Mutating an antibody Fv against a primase/polymerase domain

The target was the DNA primase/polymerase bifunctional N-terminal domain-containing protein from Actinomycetes.

Target sequence: MPNWVCADGKRPIQVDGSPASSTMPSTWSSFAEVLASNAGDGYGFMLGHGSGIGCHDLDNAFNDAGRLEPWAVDVLAAIESPIFAEVSQSGRGLHVFVHAVEVRGFRRSMPNGGGHEFYSRGRFIRTTGNVWSWF

Starting VH and VL, each numbered sequentially: VH: DVQLKQSGPGLVQPSQSLSITCTVSGFSLANNVIHWVRQSPGKGLEWLGVIELDDKKYYNAAFISRLTISKDNSKSQVFFKMNSLQANDTGIYYCGRLAKVGKNSYWGQGTSVTVSS VL: DIQMTQTTSSLSASLGDRVTISCRASQDLDNYVNWYQQKPDGTVKLLIYYADRLGSGVPSRFSGSGSGTDYSLTISNLEQEDIATYFCQQGYSKQSTFGGGTKLEIK

Folding the sequences together gives this model.
Amino acid sequence: MPNWVCADGKRPIQVDGSPASSTMPSTWSSFAEVLASNAGDGYGFMLGHGSGIGCHDLDNAFNDAGRLEPWAVDVLAAIESPIFAEVSQSGRGLHVFVHAVEVRGFRRSMPNGGGHEFYSRGRFIRTTGNVWSWF
Amino acid sequence: DVQLKQSGPGLVQPSQSLSITCTVSGFSLANNVIHWVRQSPGKGLEWLGVIELDDKKYYNAAFISRLTISKDNSKSQVFFKMNSLQANDTGIYYCGRLAKVGKNSYWGQGTSVTVSS
Amino acid sequence: DIQMTQTTSSLSASLGDRVTISCRASQDLDNYVNWYQQKPDGTVKLLIYYADRLGSGVPSRFSGSGSGTDYSLTISNLEQEDIATYFCQQGYSKQSTFGGGTKLEIK
Repeated sequence: MPNWVCADGKRPIQVDGSPASSTMPSTWSSFAEVLASNAGDGYGFMLGHGSGIGCHDLDNAFNDAGRLEPWAVDVLAAIESPIFAEVSQSGRGLHVFVHAVEVRGFRRSMPNGGGHEFYSRGRFIRTTGNVWSWF
Repeated sequence: DVQLKQSGPGLVQPSQSLSITCTVSGFSLANNVIHWVRQSPGKGLEWLGVIELDDKKYYNAAFISRLTISKDNSKSQVFFKMNSLQANDTGIYYCGRLAKVGKNSYWGQGTSVTVSS
Repeated sequence: DIQMTQTTSSLSASLGDRVTISCRASQDLDNYVNWYQQKPDGTVKLLIYYADRLGSGVPSRFSGSGSGTDYSLTISNLEQEDIATYFCQQGYSKQSTFGGGTKLEIK
């Protein structure tokens, strides 16, 4: 699946270190190619272009005590079959990947400075590999 | 369509080992974890342990010296092994996809275990 | 570890009654409490998650309430199929714990 990029923090970059774009698939690479690259400090995933993958982005889902906010509990409870979930780079958010057709995304403000976004195309997700289990 | 099916022996001799296989269908072990719980007449429901998505294992402290949980994602199976069983280990052993933050909880049918002298 | 106490081990009520089952925790759980129903055949079903959210497919006559250390499950308009044992569970820590259960019988 050629939807991978290297990352410098939250900025997508190509395997050679030049900028990548969520709207230019020619700047994307296979997973094997990004693993072989030394560019950046991590990896990211580009939604769309036939990937069949969407992402719920729960911003500020964890409070200062490291517990899920009540709104985040409700969002997570509504997701029946996640592919993969991880803690975001800030440590305060969650990325939940799902099977999805390409549709217009949404952005919702949530209590206590939270945000719930969903995208299935035209978006870069900085992956962390910090696996989050539902329990 | 979601099912957890348990297999393993129901009668165990004292000091022997208990092995139970939990076979899941309708969801993937690559992105779901399975917990183990037992029910005994004297202690009710006891959480026993879990193997996480990253293969890290968490066990109830009372069982950590004799409990091993493992899995094979390609076979959709989670394996439970407890050594050195005694009479007070008699009970019903469950595997389950427990709901911490989800609307659903799915439990296996239970494995009735009798430890006889 | 976190103790969950259900002081009522057995409860008898009539069809159509409203019953309330209590659960007390040894510390503040920040609403990380679930309620389960265990039928006489041993099958277990989630009723309530996060103290007061209704589980999938659970009839609205079940409700949860509480905060901090005190939590309750309420069954309104009791039906024959509600004959079961009811457990609270804390999901606050990785090592989860359960209450001792409350067996509900119809008289």

All structures and binding effects described here were predicted by computation, not measured.

Round 1 made VH V33M, VH V101M and VL Y50I in the starting design, the first reference. V33 had grazed target S133 and F135, V101 in CDR-H3 had rested on target L76, and Y50 in CDR-L2 had covered target P70 and V73. The combination was computed to be strongly unfavorable. No reliable binding geometry emerged, so the damage could not be traced to one mutation, and the reference stood.

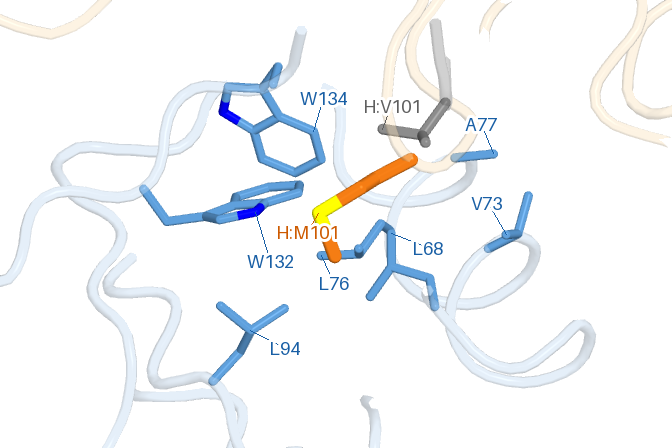
VH V101M laid onto the earlier pose near target L68, V73, L76, A77, W132 and W134, with the old side chain gray, the new one orange and the target blue. Only one of the repeated predictions is pictured each time, with dashes for its possible hydrogen bonds; only those that persist from model to model count as bonds in the text.

Round 2 paired VH V101I with VL Y92G, replacing the valine against target L76 and a CDR-L3 tyrosine against target R67. Computed binding went up, and this became the reference. I101 touched V73, L76 and A77 on a target helix, reached W132, and hydrogen-bonded through its backbone to W134. G92 made no lasting contact and VL Y32 lost its hold on target R67 and L68, but VL D30 gained a salt bridge to R67 and VH A99 met target F135. Fuller burial of a hydrophobic patch by isoleucine was a plausible cause, although neither mutation was tested alone.

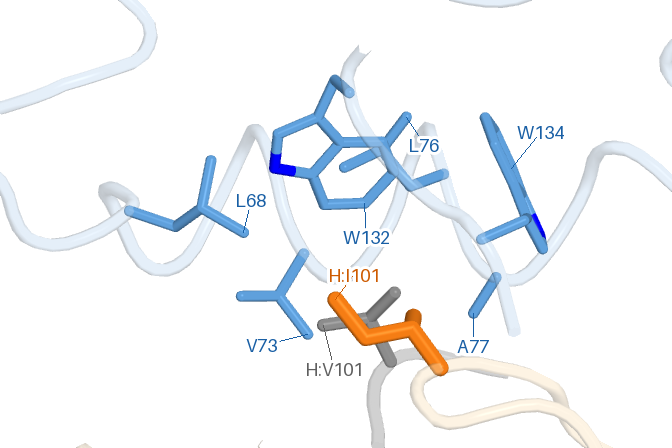
VH V101I with target L68, V73, L76, A77, W132 and W134.

Round 3 introduced VH K103Y and VL K94Y. K103 had leaned on target A77, while K94 had no persistent partner. The variant was far inferior by the score and was dropped. It could not be placed on the target with confidence, leaving the effect of each new ring unexplained.

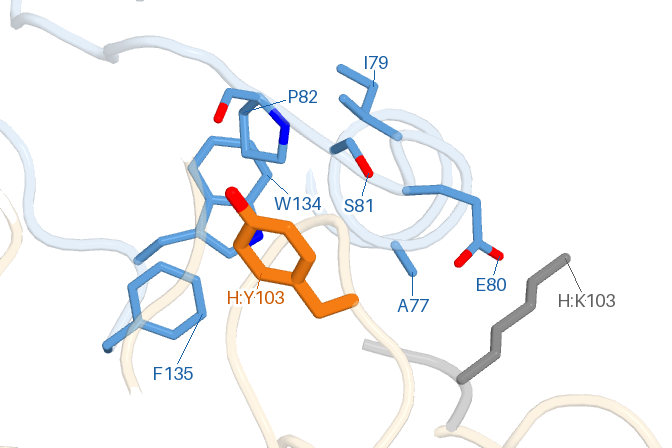
VH K103Y laid onto the earlier pose near target A77, E80, P82, W134 and F135.

Round 4 combined VH I101F, VL Y32W and VL R53A. I101 had occupied the hydrophobic patch, Y32 had brushed target L68, and R53 had formed a salt bridge with target D74 and a hydrogen bond to the P70 backbone. These mutations were predicted to destabilize the complex severely and were not kept. The pose was again uncertain. Alanine could supply neither of the arginine's polar bonds, which may have contributed, but the other mutations clouded the comparison.

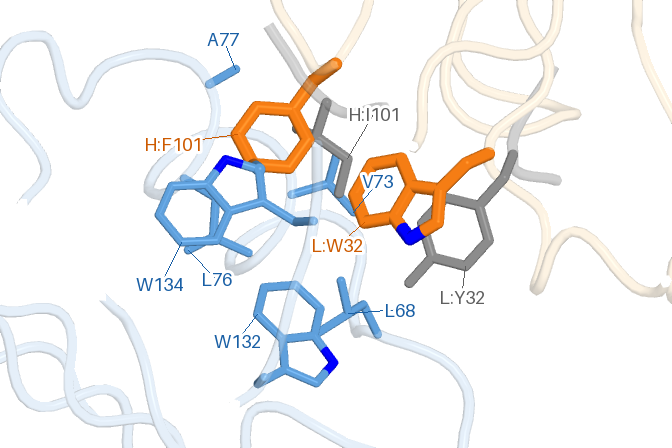
VH I101F and VL Y32W with target L68, V73, L76, A77, W132 and W134.

Round 5 tested VH K100R and VH K103L. K100 had lain along target W132 and W134, bonded to the S133 backbone, and shared a backbone hydrogen bond with W134; K103 had touched target A77. The modelled interaction got weaker, so the reference remained. R100 contacted W134 and F135 without those hydrogen bonds, and L103 fell away from the target. Keeping the positive charge at VH 100 was apparently not enough to preserve the backbone pairing, at least alongside K103L.

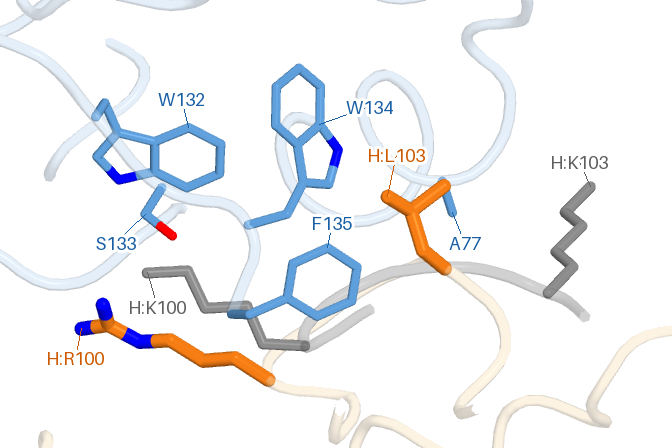
VH K100R and K103L with target A77, W132, S133, W134 and F135.

Round 6 made the single mutation VH N32Y in CDR-H1, where asparagine had only skimmed target F135. It was predicted to stabilize the complex and was carried forward. The tyrosine settled against target P82 and F135 and hydrogen-bonded to the S81 backbone, while neighboring VH N31 shifted from target I83 to S81. An aromatic ring offers proline and phenylalanine a broad surface that a short amide lacks, which probably explained the gain.

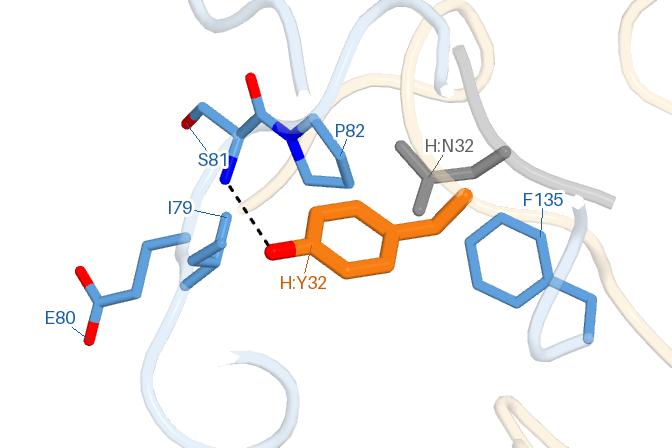
VH N32Y with target E80, S81, P82 and F135.

Round 7 brought together VH G102L and VL Y50T. G102 had been in marginal contact with target A77, and Y50 had spanned target L68 and V73. Computed binding went down sharply, and both were discarded. L102 found no stable partner, and T50 retained V73 but not L68. Lost aromatic surface, a less flexible CDR-H3, or both could have been responsible.

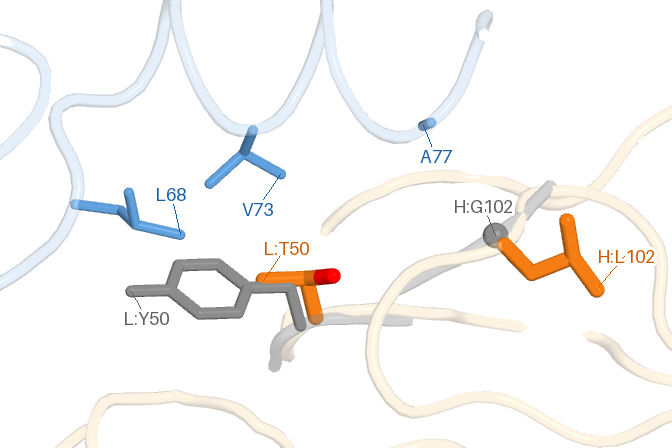
VL Y50T and VH G102L with target L68, V73 and A77.

Round 8 shortened adjacent CDR-H2 residues with VH E52D and VH L53V. E52 had just reached target F135, and L53 had pressed against it. By the score, the result was much inferior to the reference, which was retained. With no dependable model of the complex, the contacts offered no explanation.

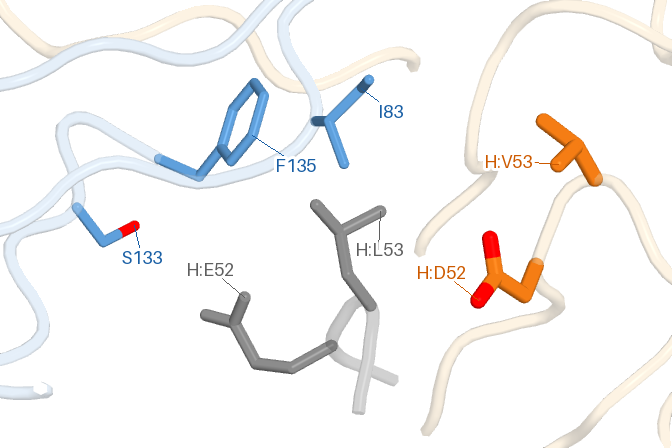
VH E52D and L53V laid onto the earlier pose near target I83, S133 and F135.

Round 9 applied VH N31S, VH I101F and VL G92Y, the last restoring the starting residue. N31 had touched target S81 and hydrogen-bonded to target H99. I101 had contacted target L76, A77, W132 and W134, and G92 had been idle. The set was computed to be favorable and became the reference. S31 sat against target I83 and bonded to its backbone, F101 spread across target L68, V73, L76 and W134, and Y92 made no consistent contact. VH Y32 gave up its bond to target S81, and VH K103 loosened from A77. The VH mutations were the likelier contributors, though neither was isolated. Phenylalanine was evidently acceptable at VH 101, suggesting that round 4 had suffered from its VL mutations or its different background.

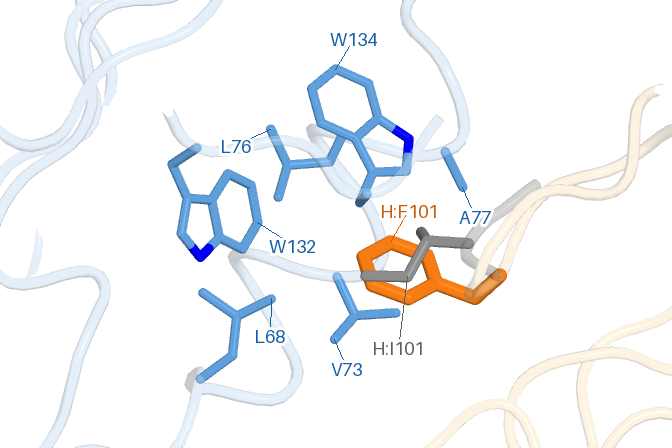
VH I101F with target L68, V73, L76, A77, W132 and W134.

Round 10 tried VH F101W and VL Y50M, altering the ring in the hydrophobic patch and the tyrosine against target V73. The modelled interaction became much weaker, and the reference was unchanged. M50 still touched V73, but W101 contacted target L76, W132 and W134 without L68 or V73. The Fv shifted, gaining CDR-H2 contacts while VH Y32 and A99 left target F135 and VH K100 lost its backbone bond to W134. Tryptophan may have been too bulky, although the loss of Y50 could also have moved the binder.

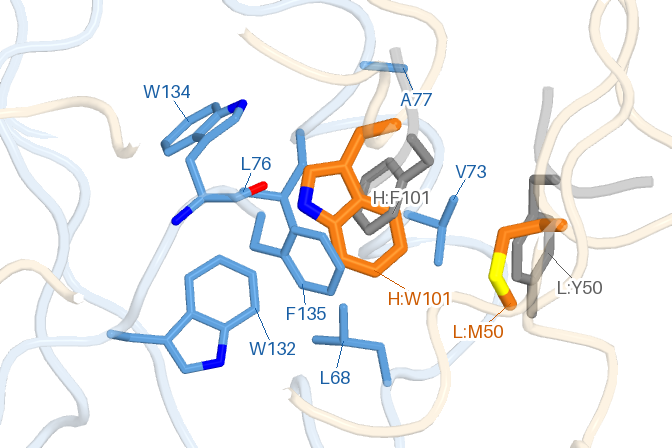
VH F101W and VL Y50M with target L68, V73, L76, W132, W134 and F135.

Round 11 joined VH E52D to VH K103P. E52 now had no regular target partner, and K103 only grazed target A77 and A78. The pair was predicted to destabilize the complex greatly and was set aside. P103 fitted against A77, and D52 remained out of contact. The contacts did not explain the loss, though proline may have constrained CDR-H3 unfavorably.

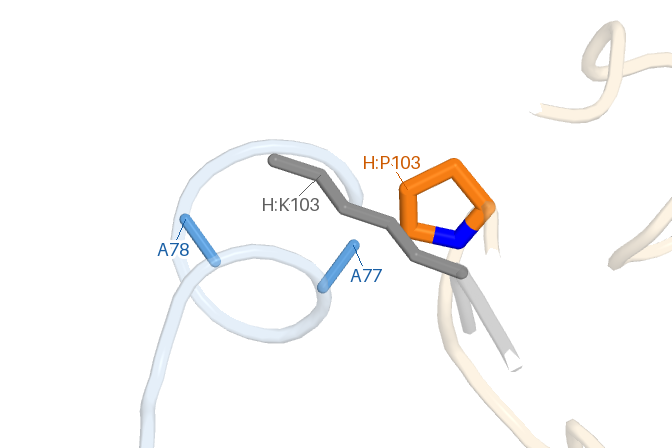
VH K103P with target A77 and A78.

Round 12 examined VH G102K alone, at the glycine lightly touching target A77. Computed binding fell steeply, and glycine was kept. The lysine likewise only brushed A77, and new contacts from VH L53 to target V131 and VL Y92 to target R67 did not compensate. Glycine permits backbone angles that other residues resist, so CDR-H3 may have needed it to present F101.

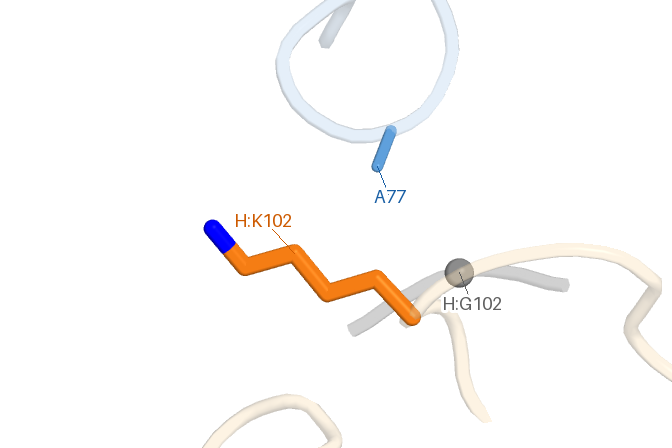
VH G102K with target A77.

In round 13, VH G102K was accompanied by VH L53V. The glycine had skimmed target A77, and the leucine had no lasting contact in this reference. The outcome was computed to be highly unfavorable, and neither was adopted. V53 stayed clear of the target, but K102 hydrogen-bonded to the backbone of target L76 and I79 and touched W134. Meanwhile, VH K100 lost W134 and VH A99 lost F135. The lysine seemed to gain its bonds at the expense of the rest of the loop.

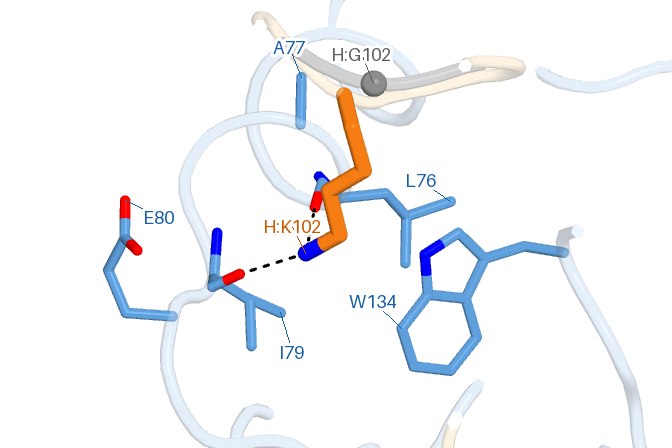
VH G102K with target L76, A77, I79, E80 and W134.

Round 14 made VH E52D, L53V and D54G, all at CDR-H2 residues without sustained target contact. The variant was far inferior by the score, leaving the reference in place. The replacements also stayed off the target. VH F101 gained target A77, but VH S31 no longer lay against I83, nor VH A99 against F135. This hinted that CDR-H2 supported the neighboring loops indirectly.

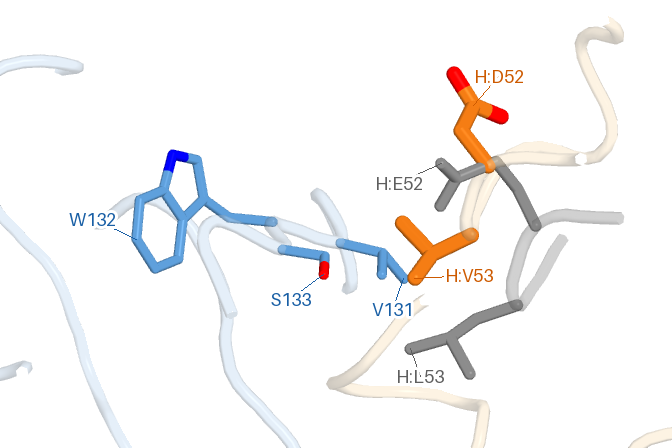
VH L53V and E52D with target V131, W132 and S133.

Round 15 replaced a tyrosine in each chain through VH Y32Q and VL Y32H. The former had rested on target F135, and the latter had grazed target L68. The modelled interaction weakened greatly, and both tyrosines were retained. VL H32 made firmer contact with L68, but VH Q32 only brushed target P82. The pose shifted, breaking the VH A99 contact with F135 and the VH K100 backbone bond to W134. Removing the ring beside F135 was a likely cause, consistent with round 6.

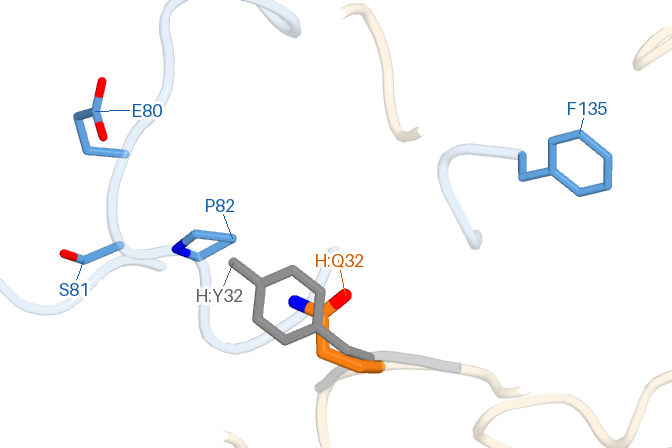
VH Y32Q with target E80, S81, P82 and F135.

Round 16 combined VH Y32I and VH L53N, changing the tyrosine against target F135 and a leucine with no regular partner. Computed binding went down, and the variant was not kept. I32 made no stable contact, and N53 only skimmed target P82, I83 and F135. VH S31 lost target I83, while VH F27 and R97 picked up E80 and VH V33 met F135. Hydrophobicity alone apparently did not replace the tyrosine's flat ring, although L53N may have shared the blame.

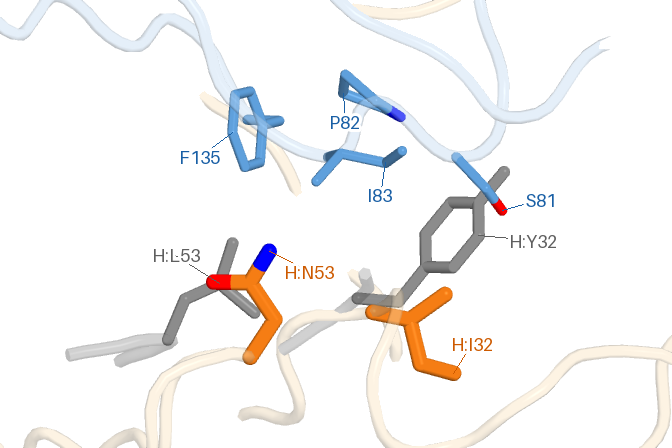
VH Y32I and L53N with target S81, P82, I83 and F135, the earlier binder laid onto the new pose.

The best design was that of round 9, far superior to the start by the score and with a confidently predicted interface. It carried VH N31S, N32Y and V101F, with VL back at its starting sequence.

Final VH and VL: VH: DVQLKQSGPGLVQPSQSLSITCTVSGFSLASYVIHWVRQSPGKGLEWLGVIELDDKKYYNAAFISRLTISKDNSKSQVFFKMNSLQANDTGIYYCGRLAKFGKNSYWGQGTSVTVSS VL: DIQMTQTTSSLSASLGDRVTISCRASQDLDNYVNWYQQKPDGTVKLLIYYADRLGSGVPSRFSGSGSGTDYSLTISNLEQEDIATYFCQQGYSKQSTFGGGTKLEIK

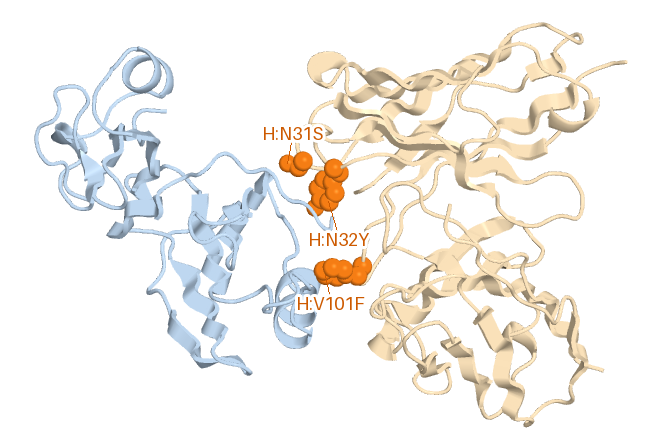
The final complex, with the target pale blue, the binder pale orange and side chains that differ from the start as orange spheres.

The predictions favored a binder that covered the target's hydrophobic helix face and its C-terminal W134 and F135. VH 101 suited a sizeable hydrophobic residue, with phenylalanine reaching target L68, V73, L76 and W134 in the best design. Target F135 was met by VH A99 and by tyrosine at VH 32, the only improvement demonstrated in isolation. VH K100 paired with the W134 backbone, and a small polar serine at VH 31 bonded to the backbone of I83. From VL, Y49 and Y50 covered target A77 and V73, acidic D28 and D30 answered target R67, and basic R53 answered target D74.

The predictions argued most directly against lysine in place of VH G102. They also disfavored nonaromatic residues at VH 32 or VL 50, tryptophan at VH 101, replacing VH K103 and shortening CDR-H2 side chains, although these were tested only in combinations. New contacts were not favored when they came with the loss of those holding W134 and F135.